# Maturing a Nanobody Against LECT2, One Mutant at a Time

The target is leukocyte cell-derived chemotaxin 2 (LECT2), a protein secreted mainly by the liver. The binder is a nanobody, numbered sequentially along the chain shown. Structures and outcomes here are computed, not measured: read every binding effect as a prediction drawn from a model. Whether any of these designs really binds is unknown.

Target: MLLWWWWCLSQGRTHQGLDIVCADGSTVYAPFDVVLNGVLTVYGNPSTAQRIINTGINLQGEGLCFKLFYVSPVQTSGLIRKGQKIGTMLPMQRTYPGITSHVHVQMCDKSDPTRYF

Starting design: QVQLVESGGGLVQAGGSLRLSCAASGFLYSDDYVHWYRQAPGKEREWVAAIGLRYGRTHYADSVKGRFTISRDNAKNTVYLQMNSLKPEDTAVYYCNVDRFGRGGSLYDYWGQGTQVTVSS

In silico complex, binder last:
């Protein structure tokens, strides 16, 4: 499995687990061909501050089904090829002043994504 | 599914310290995030700090960096907030909150009842 760290990081070690460090406003790129399968809502009952980061996207690619949170996608459905823009990192520091901004990853079956990324 | 009980609040003079505890009686998942928020009377709830349970990654609001430390004891199912160099503006009810991603992708929020922290000048 290709490493997710190429999506947002300029260099350095791969970020393992559910959270991939990604600066607010950074472009998120496809590390392999993905099919976008609709937007998702992050918070079931968002505060005013949480509403600014309340978007994610459902994805399929490389035989995997997964979700990215805190990303505003360029489109709601369809194919995006490896290396193309998926979307933009939402301004997580506005919701949580001082946080290290990141993309959160969840597998559709809720399994641990670490073994795939 | 998770019940949270905060404790350790009280009255303290400016410059003093308090340690808050958030004890969970339900099951915490390793991928959960635990947050502290605070709310002063008549003001909006303010995010203070967070810790991810799997890797222990910590985050702090700019207003508390260098003074507050969040930590976890997974064996006791408890998260702590060590508050040092307290200021009158830290006076608030402090709440712990667990963020958990559900099957539909939405977060489920679990909240405690809060513990009062009062910092006198």
């Amino acid at each position: 499995m290709l490493l997710w760290w190429w999506w947002c990081l300029s260099q350095g070690r791969t970020h393992q687990g559910l959270d991939i460090v990604c600066a607010d406003g950074s472009t998120v790129y496809a590390p392999f061909d993905v099919v976008l399968n609709g937007v998702l809502t992050v918070y079931g009952n968002p505060s005013t501050a949480q509403r600014i980061i309340n978007t994610g996207i459902n994805l399929q690619g490389e035989g995997l089904c997964f979700k990215l949170f805190y990303v505003s996608p360029v489109q709601t459905s369809g194919l995006i090829r490896k290396g193309q823009k998926i979307g933009t990192m939402l301004p997580m520091q506005r919701t949580y002043p001082g946080i290290t901004s990141h993309v959160h990853v969840q597998m559709c079956d809720k399994s641990d994504p670490t073994r795939y990324f | 599914q998770v019940q949270l009980v905060e404790s350790g609040g009280g009255l303290v003079q400016a410059g003093g310290s308090l340690r808050l505890s958030c004890a969970a009686s339900g099951f915490l998942y390793s991928d959960d995030y635990v947050h502290w928020y605070r709310q002063a009377p008549g003001k909006e709830r303010e995010w203070v700090a967070a810790i991810g349970l799997r890797y222990g990654r910590t985050h702090y609001a700019d207003s508390v960096k260098g003074r507050f430390t969040i930590s976890r004891d997974n064996a006791k199912n408890t998260v702590y907030l060590q508050m040092n160099s307290l200021k009158p503006e830290d006076t608030a009810v402090y709440y712990c909150n667990v963020d958990r991603f559900g099957r539909g992708g939405s977060l489920y929020d679990y909240w405690g009842q809060g513990t009062q922290v009062t910092v006198s000048s």

In the starting model, all three binder loops face the target. In the first, Tyr33 hydrogen-bonds to target Asp19 and His35 packs against target Tyr96. In the second, Arg54 forms a salt bridge with target Asp112, while His59 sits on target Ile99 and Thr100. Framework residue Trp47 covers target Tyr96, Pro97 and Ile99. In the third loop, Phe101 lies on target Phe69, Tyr70 and His104, and Leu107 pairs backbone to backbone with target Val42.

Each mutant below is built on the best design so far, called the reference. A mutant predicted to bind better becomes the new reference; otherwise the reference stands.

## 1. Gly102 and Gly105

This mutant has serine in place of Gly102 and serine in place of Gly105, both in the third loop. Gly102 makes a backbone hydrogen bond to target Gln106. Gly105 only grazes target Thr41, Val42, Lys67 and Phe69.

The predicted binding outcome for the two serines, with the reference as the point of comparison, is a loss. Neither serine holds a steady contact with the target. The missing hydrogen bond to Gln106 is a likely contributor. The reference stands.

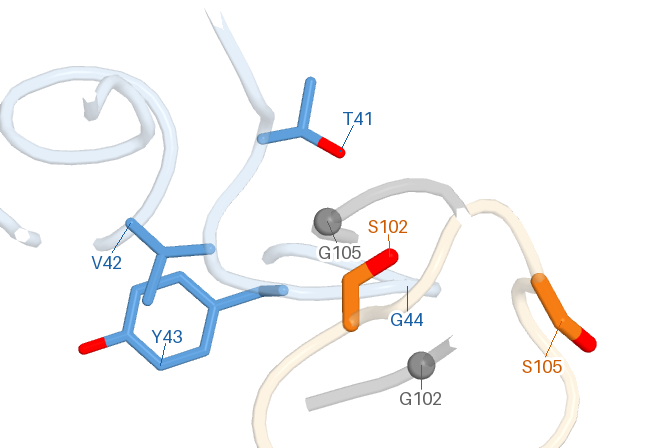
Serine in place of Gly105 and Gly102, with the old binder laid onto the new pose, near target Thr41, Val42, Tyr43 and Gly44; old side chains are gray, new ones orange and target residues blue. Only one of the repeated predictions is pictured each time, with dashes for its possible hydrogen bonds; a bond that most other predictions lack is treated as absent in the text.

## 2. His35, Arg57 and Gly105

Here tyrosine comes in place of His35, histidine in place of Arg57 and threonine in place of Gly105. His35 packs on target Tyr96, Arg57 lightly brushes target Asp19, and Gly105 has the same faint contacts as before.

Following these replacements, the complex with the target is predicted to be far less stable. The model gives no trustworthy placement, so new contacts cannot be read. Tyrosine is bulkier than histidine and may fit poorly at position 35, but the three replacements are not separated. The reference stands.

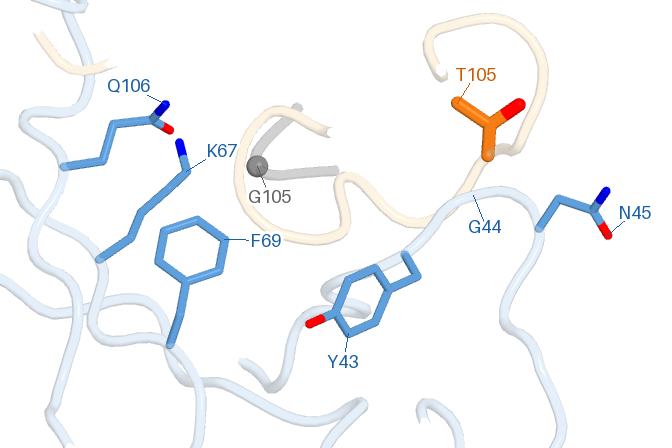
Threonine in place of Gly105, with the mutant laid onto the earlier design's pose, near target Tyr43, Gly44, Asn45, Lys67, Phe69 and Gln106.

## 3. Tyr55, Phe101 and Gly102

The replacements are phenylalanine in place of Tyr55, tryptophan in place of Phe101 and aspartate in place of Gly102. In the second loop, Tyr55 packs on target Gln16 and Gly17 and hydrogen-bonds to target Thr114. Phe101 lies on target Phe69, Tyr70 and His104, and Gly102 has its backbone bond to target Gln106.

Together they produce looser predicted binding than the reference. Trp101 packs on Val42, Phe69 and His104 and hydrogen-bonds to His104, Asp102 makes a backbone hydrogen bond to Lys110, and binder Tyr108 reaches Gly44. Phe55, however, keeps only Gly17. Without a hydroxyl, its side chain cannot replace the bond to Thr114, which may be part of the cost. The reference stands.

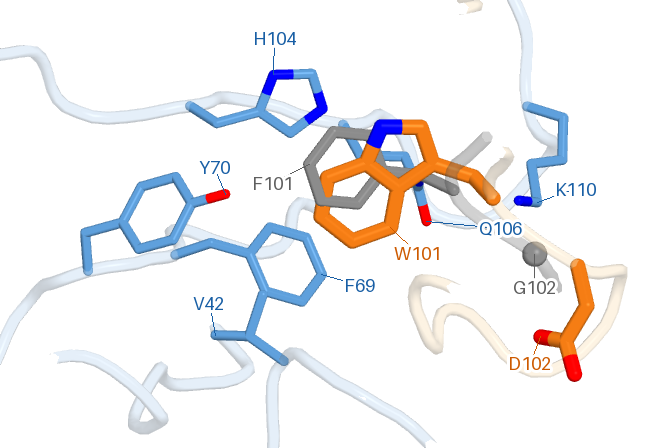
Tryptophan in place of Phe101 and aspartate in place of Gly102, near target Val42, Phe69, Tyr70, His104, Gln106 and Lys110.

## 4. Gly105 and Leu107

This mutant carries leucine in place of Gly105 and tyrosine in place of Leu107. Gly105 has only glancing contacts. Leu107 pairs with the backbone of target Val42 and packs on Val42 and Tyr43.

The paired change is predicted to hurt binding badly. No dependable pose emerges, so the new contacts stay unknown. One possible reason is that tyrosine is too large for the space Leu107 fills. The reference stands.

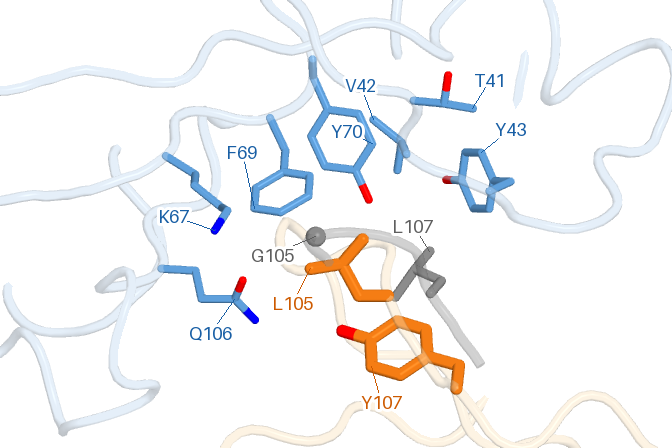
Leucine in place of Gly105 and tyrosine in place of Leu107, with the mutant laid onto the earlier design's pose, near target Thr41, Val42, Tyr43, Lys67, Phe69, Tyr70 and Gln106.

## 5. Asp31, Gly102 and Leu107

Arginine comes in place of Asp31, serine in place of Gly102 and isoleucine in place of Leu107. Asp31, in the first loop, packs on target Leu18. Gly102 and Leu107 hold their backbone bonds to target Gln106 and Val42.

The predicted binding outcome for this trio, set against the reference, is a large loss. The modelled placement is too uncertain to show what the new residues touch, and nothing here says which replacement is responsible. The reference stands.

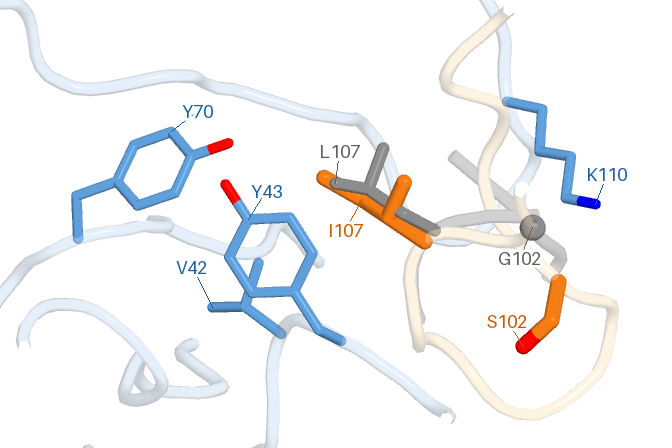
Isoleucine in place of Leu107 and serine in place of Gly102, near target Val42, Tyr43, Tyr70 and Lys110.

## 6. Ser106, Leu107 and Asp109

Three third-loop replacements come together: glutamine in place of Ser106, isoleucine in place of Leu107 and asparagine in place of Asp109. Ser106 just grazes target Thr41 and Val42, Leu107 is anchored at Val42 and Tyr43, and Asp109 lightly meets target Asn45.

Following them, the complex with the target is predicted to be more stable. Gln106 hydrogen-bonds to the backbone of Thr41 and packs on Val42, Tyr43 and Gly44. Ile107 pairs with the backbones of Val42 and Gly44 and adds packing on Phe69. Asn109 hydrogen-bonds with Asn45, through both backbone and side chain, and with Gln50.

The pose also shifts, giving up Tyr33's bond to Asp19 and Arg54's salt bridge with Asp112. The denser third-loop contacts probably outweigh these losses, though no single replacement can claim the credit. This mutant becomes the reference.

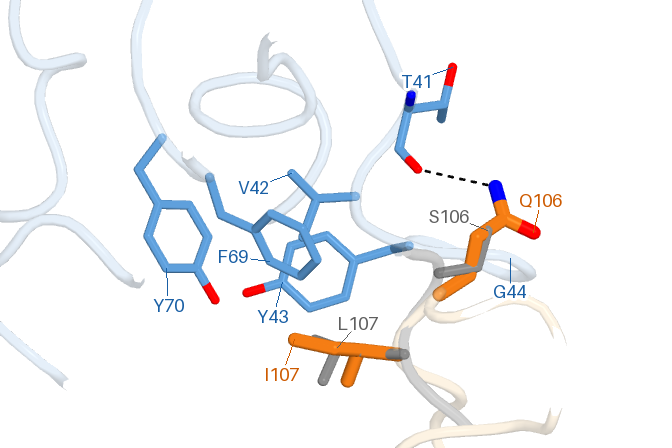
Isoleucine in place of Leu107 and glutamine in place of Ser106, near target Thr41, Val42, Tyr43, Gly44, Phe69 and Tyr70.

## 7. Asp31, Gly104 and Gly105

Leucine comes in place of Asp31, aspartate in place of Gly104 and proline in place of Gly105. In the shifted pose, Asp31 packs on target Thr14, His15 and Gln16. The two glycines only skim the target, both near Lys67 and Lys110.

The combination produces much looser predicted binding than the reference. Leu31 packs on Leu18, Pro105 on Gly44, and Asp104 finds no steady partner. The bonds from Tyr33 to Asp19 and Arg54 to Asp112 return, but Gln106 loses its bond to Thr41 and framework Asp62 its backbone pairing with Pro97. Those losses may explain part of the drop. The reference stands.

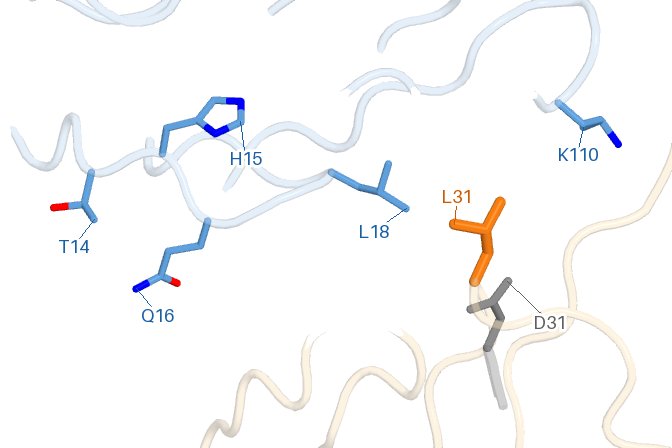
Leucine in place of Asp31, near target Thr14, His15, Gln16, Leu18 and Lys110.

## 8. Arg103, Gly105 and Ile107

This mutant has tyrosine in place of Arg103, leucine in place of Gly105 and threonine in place of Ile107. Arg103 has no steady target contact and Gly105 only faint ones. Ile107 pairs with target Val42 and Gly44 and packs on Val42, Tyr43 and Phe69.

The triple change is predicted to hurt binding severely. The pose is unreliable, so contacts cannot be compared. Threonine is more polar than isoleucine and probably suits this greasy patch less well. The reference stands.

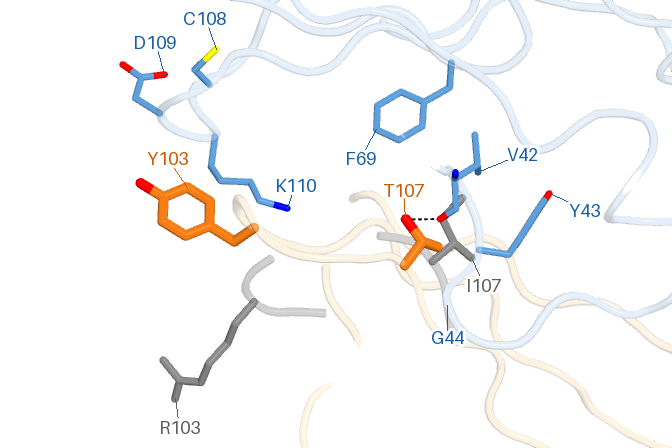
Threonine in place of Ile107 and tyrosine in place of Arg103, near target Val42, Tyr43, Gly44, Phe69, Cys108, Asp109 and Lys110.

## 9. Arg57 and Asp99

Glutamine comes in place of Arg57 and isoleucine in place of Asp99. Arg57 brushes target Gly12 and Thr100; Asp99, early in the third loop, brushes target Gln50 and Tyr96.

The predicted binding outcome for this pair, relative to the reference, is a large loss. That is despite new contacts: Gln57 hydrogen-bonds to Asp19, as Tyr33 does again, and Ile99 packs on Tyr43. Meanwhile Gln106 loses its bond to Thr41 and its packing on Tyr43, a plausible part of the cost. The reference stands.

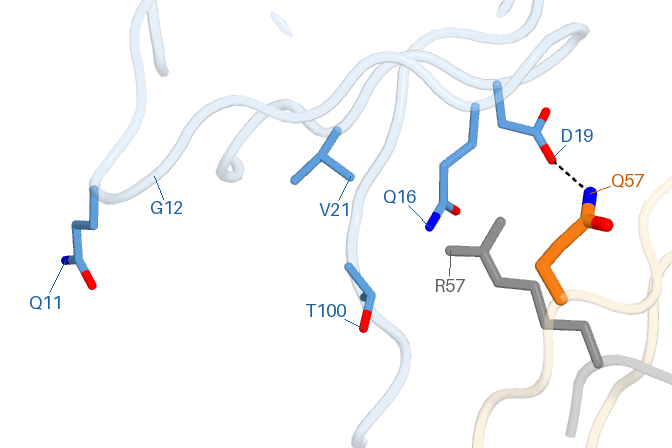
Glutamine in place of Arg57, near target Gln11, Gly12, Gln16, Asp19, Val21 and Thr100.

## 10. Gln106, Tyr108 and Asn109

The replacements are proline in place of Gln106, lysine in place of Tyr108 and aspartate in place of Asn109. Gln106 bonds to the backbone of target Thr41, Tyr108 packs on target Gly44, and Asn109 hydrogen-bonds with target Asn45 and Gln50.

Following these replacements, the complex with the target is predicted to be far less stable. The model offers no firm placement. Proline's side chain cannot hydrogen-bond, so Gln106's link to Thr41 has no substitute there, which may contribute. The reference stands.

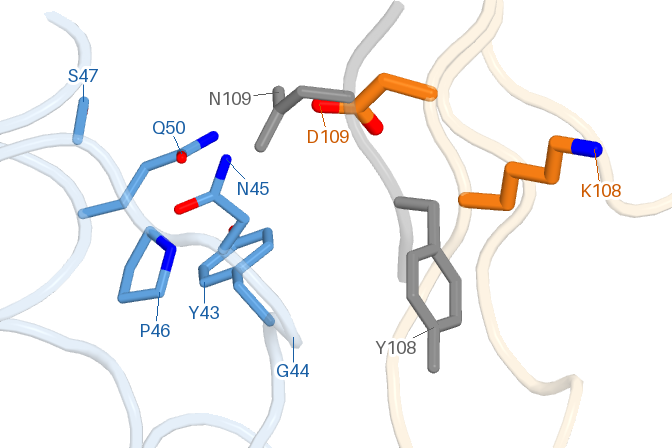
Aspartate in place of Asn109 and lysine in place of Tyr108, near target Tyr43, Gly44, Asn45, Pro46, Ser47 and Gln50.

## 11. Arg57 and Asn109

Glutamate comes in place of Arg57 and aspartate, again, in place of Asn109. Arg57 makes only light contact with target Gly12 and Thr100, whereas Asn109 has its hydrogen bonds to target Asn45 and Gln50.

Together they produce much looser predicted binding than the reference. No new contacts can be read with confidence. Aspartate's negative charge may suit the neutral Asn45 and Gln50 less well than asparagine's amide, but Glu57 could matter too. The reference stands.

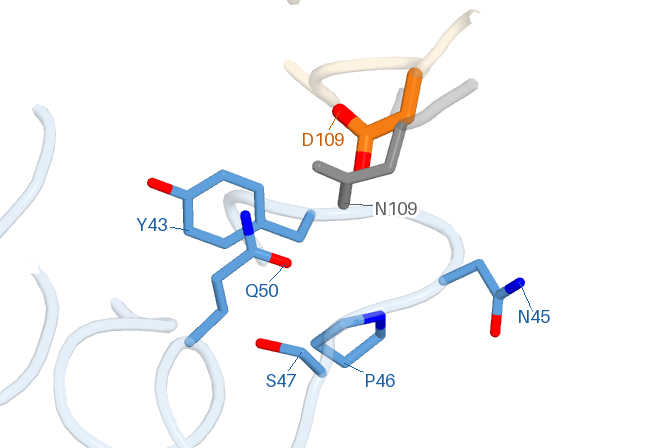
Aspartate in place of Asn109, near target Tyr43, Asn45, Pro46, Ser47 and Gln50.

## 12. Arg57 and Ile107

Glycine comes in place of Arg57, which has only its light touches, and valine in place of Ile107, which pairs with target Val42 and Gly44 and packs on Val42, Tyr43 and Phe69.

The double change is predicted to hurt binding. Gly57 touches nothing steadily. Val107 keeps Val42 and Tyr43 but loses the Gly44 pairing and Phe69. The pose shifts as well, and Gln106 loses its bond to Thr41. Valine's smaller side chain probably fills the patch less fully. The reference stands.

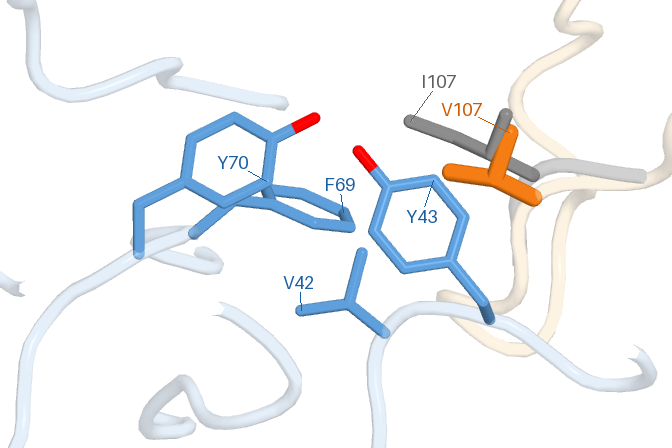
Valine in place of Ile107, near target Val42, Tyr43, Phe69 and Tyr70.

## 13. Phe101 and Gly105

Leucine comes in place of Phe101 and phenylalanine in place of Gly105. Phe101 packs on target Gln16, Phe69 and His104. Gly105 skims target Lys67, Phe69, Gln106 and Lys110.

The predicted binding outcome for this pair, measured against the reference, is a gain. Leu101 retains only Phe69, but Phe105 packs on Lys67, Gln106, Cys108 and Lys110. The large aromatic surface at 105 likely more than repays what 101 gives up, although the two are not tested apart. This mutant becomes the reference.

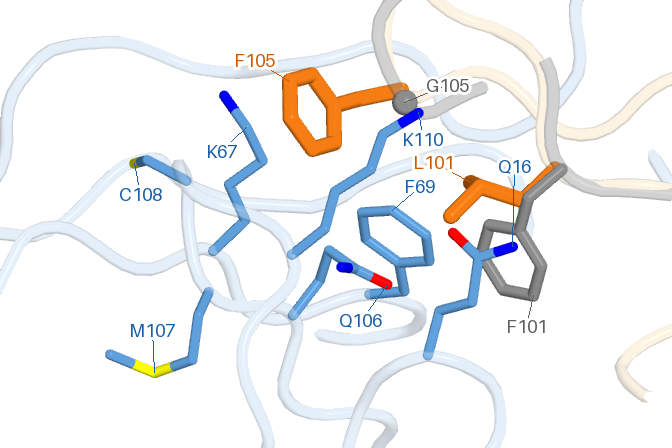
Phenylalanine in place of Gly105 and leucine in place of Phe101, near target Gln16, Lys67, Phe69, Gln106, Met107, Cys108 and Lys110.

## 14. Asp99 and Gly102

Tyrosine comes in place of Asp99, which grazes target Gln50 and Tyr96, and lysine in place of Gly102, which grazes target Lys110.

Following both, the complex with the target is predicted to be far less stable. The pose is not dependable enough to list contacts. Lys102 would bring a positive charge near the like-charged Lys110, one possible penalty. The reference stands.

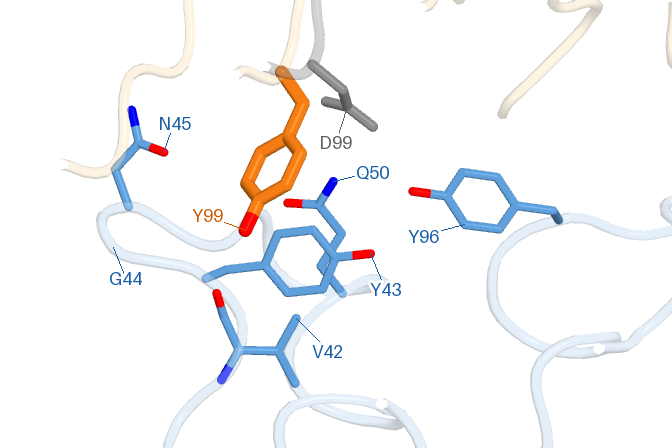
Tyrosine in place of Asp99, with the mutant laid onto the earlier design's pose, near target Val42, Tyr43, Gly44, Asn45, Gln50 and Tyr96.

## 15. Tyr33 and Arg57

Arginine comes in place of Tyr33, which at this stage only brushes target Asp19, and valine in place of Arg57, which lightly meets target Gly12 and Arg13.

The pair produces tighter predicted binding than the reference. Arg33 forms a salt bridge with Asp19 and hydrogen-bonds to His102. Val57 has no steady contact, while His59 gains packing on Thr100 and a bond to its backbone. The opposite charges of Arg33 and Asp19 are the likeliest source of the improvement, though Val57 is not ruled out. This mutant becomes the reference.

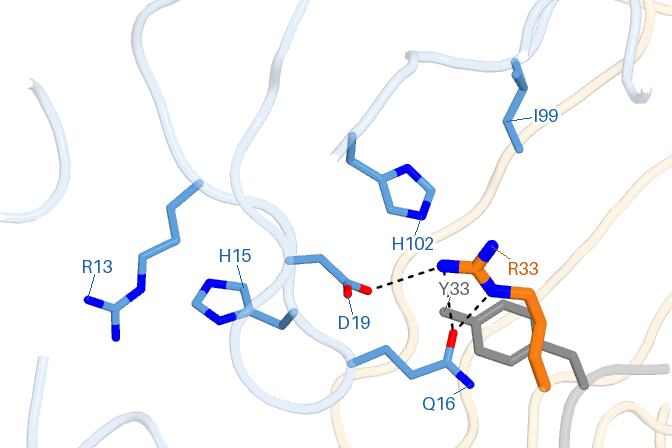
Arginine in place of Tyr33, near target Arg13, His15, Gln16, Asp19, Ile99 and His102.

## 16. Gly52 and Leu101

Threonine comes in place of Gly52, a second-loop residue without steady target contact, and aspartate in place of Leu101, which packs on target Phe69 and Gln106.

The two changes together are predicted to hurt binding. Thr52 only grazes Asp19. Asp101 hydrogen-bonds to Gln106 but no longer packs on Phe69, and a charged side chain is probably a poor match for that aromatic ring. The reference stands.

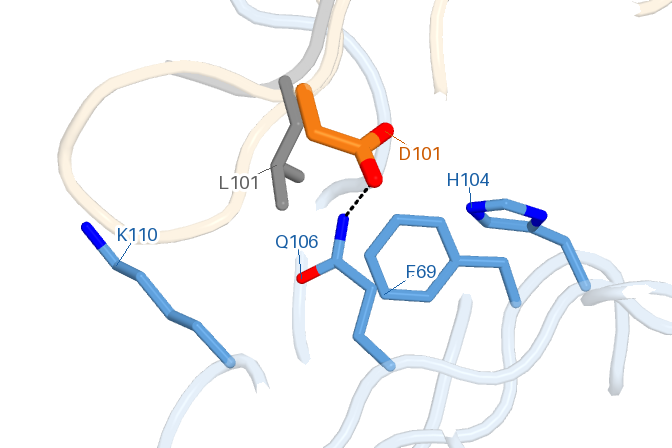
Aspartate in place of Leu101, near target Phe69, His104, Gln106 and Lys110.

## The final design

The best design overall is the mutant with Arg33 and Val57, which also carries Leu101, Phe105, Gln106, Ile107 and Asn109 from earlier rounds. It is predicted to bind far better than the starting design, and its modelled interface is confident.

Final design: QVQLVESGGGLVQAGGSLRLSCAASGFLYSDDRVHWYRQAPGKEREWVAAIGLRYGVTHYADSVKGRFTISRDNAKNTVYLQMNSLKPEDTAVYYCNVDRLGRGFQIYNYWGQGTQVTVSS

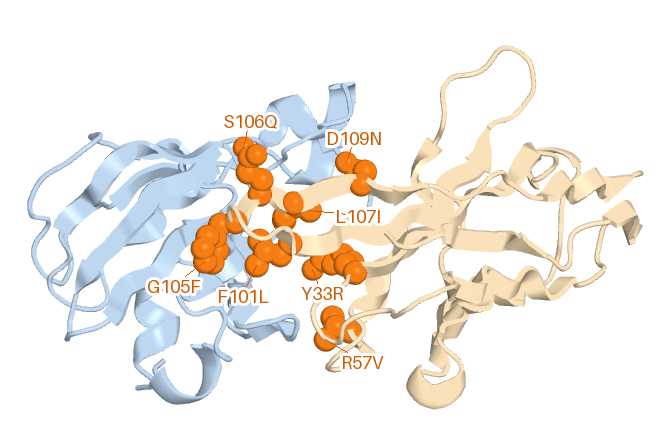
The whole final complex, with the target pale blue, the binder pale orange and the side chains that differ from the start shown as orange spheres.

## What this target wants from a binder

The predictions favor a third loop that lies closely along the target strand around Thr41 to Asn45. Position 107 favors a mid-sized, greasy side chain. Isoleucine is in the best design, while tyrosine, threonine and valine all appear in weaker mutants; isoleucine also appears in one, so it is no guarantee. Position 106 favors glutamine, which can both bond and pack, over proline. Position 109 favors the neutral amide of asparagine, and both mutants that return to aspartate fare far worse, though always with other changes.

Phenylalanine at 105 covers target Lys67 and Lys110. Serine, threonine, leucine and proline there all come with losses, so bulk or greasiness alone is not a safe rule. Beside it, position 101 favors a greasy residue against target Phe69; aspartate looks unsuitable, and tryptophan comes with a loss.

In the first loop, a positive charge at 33 suits target Asp19. His35, Trp47 and His59 pack around target Tyr96 to Thr100, and the one mutant that alters His35 does much worse.

Replacements at Asp31, Asp99 and Gly102 never accompany a gain, so these residues are best left alone. Position 57 teaches less: valine there touches nothing steadily, and its own effect is never isolated. More broadly, a new contact is worth little if it costs the third loop its grip.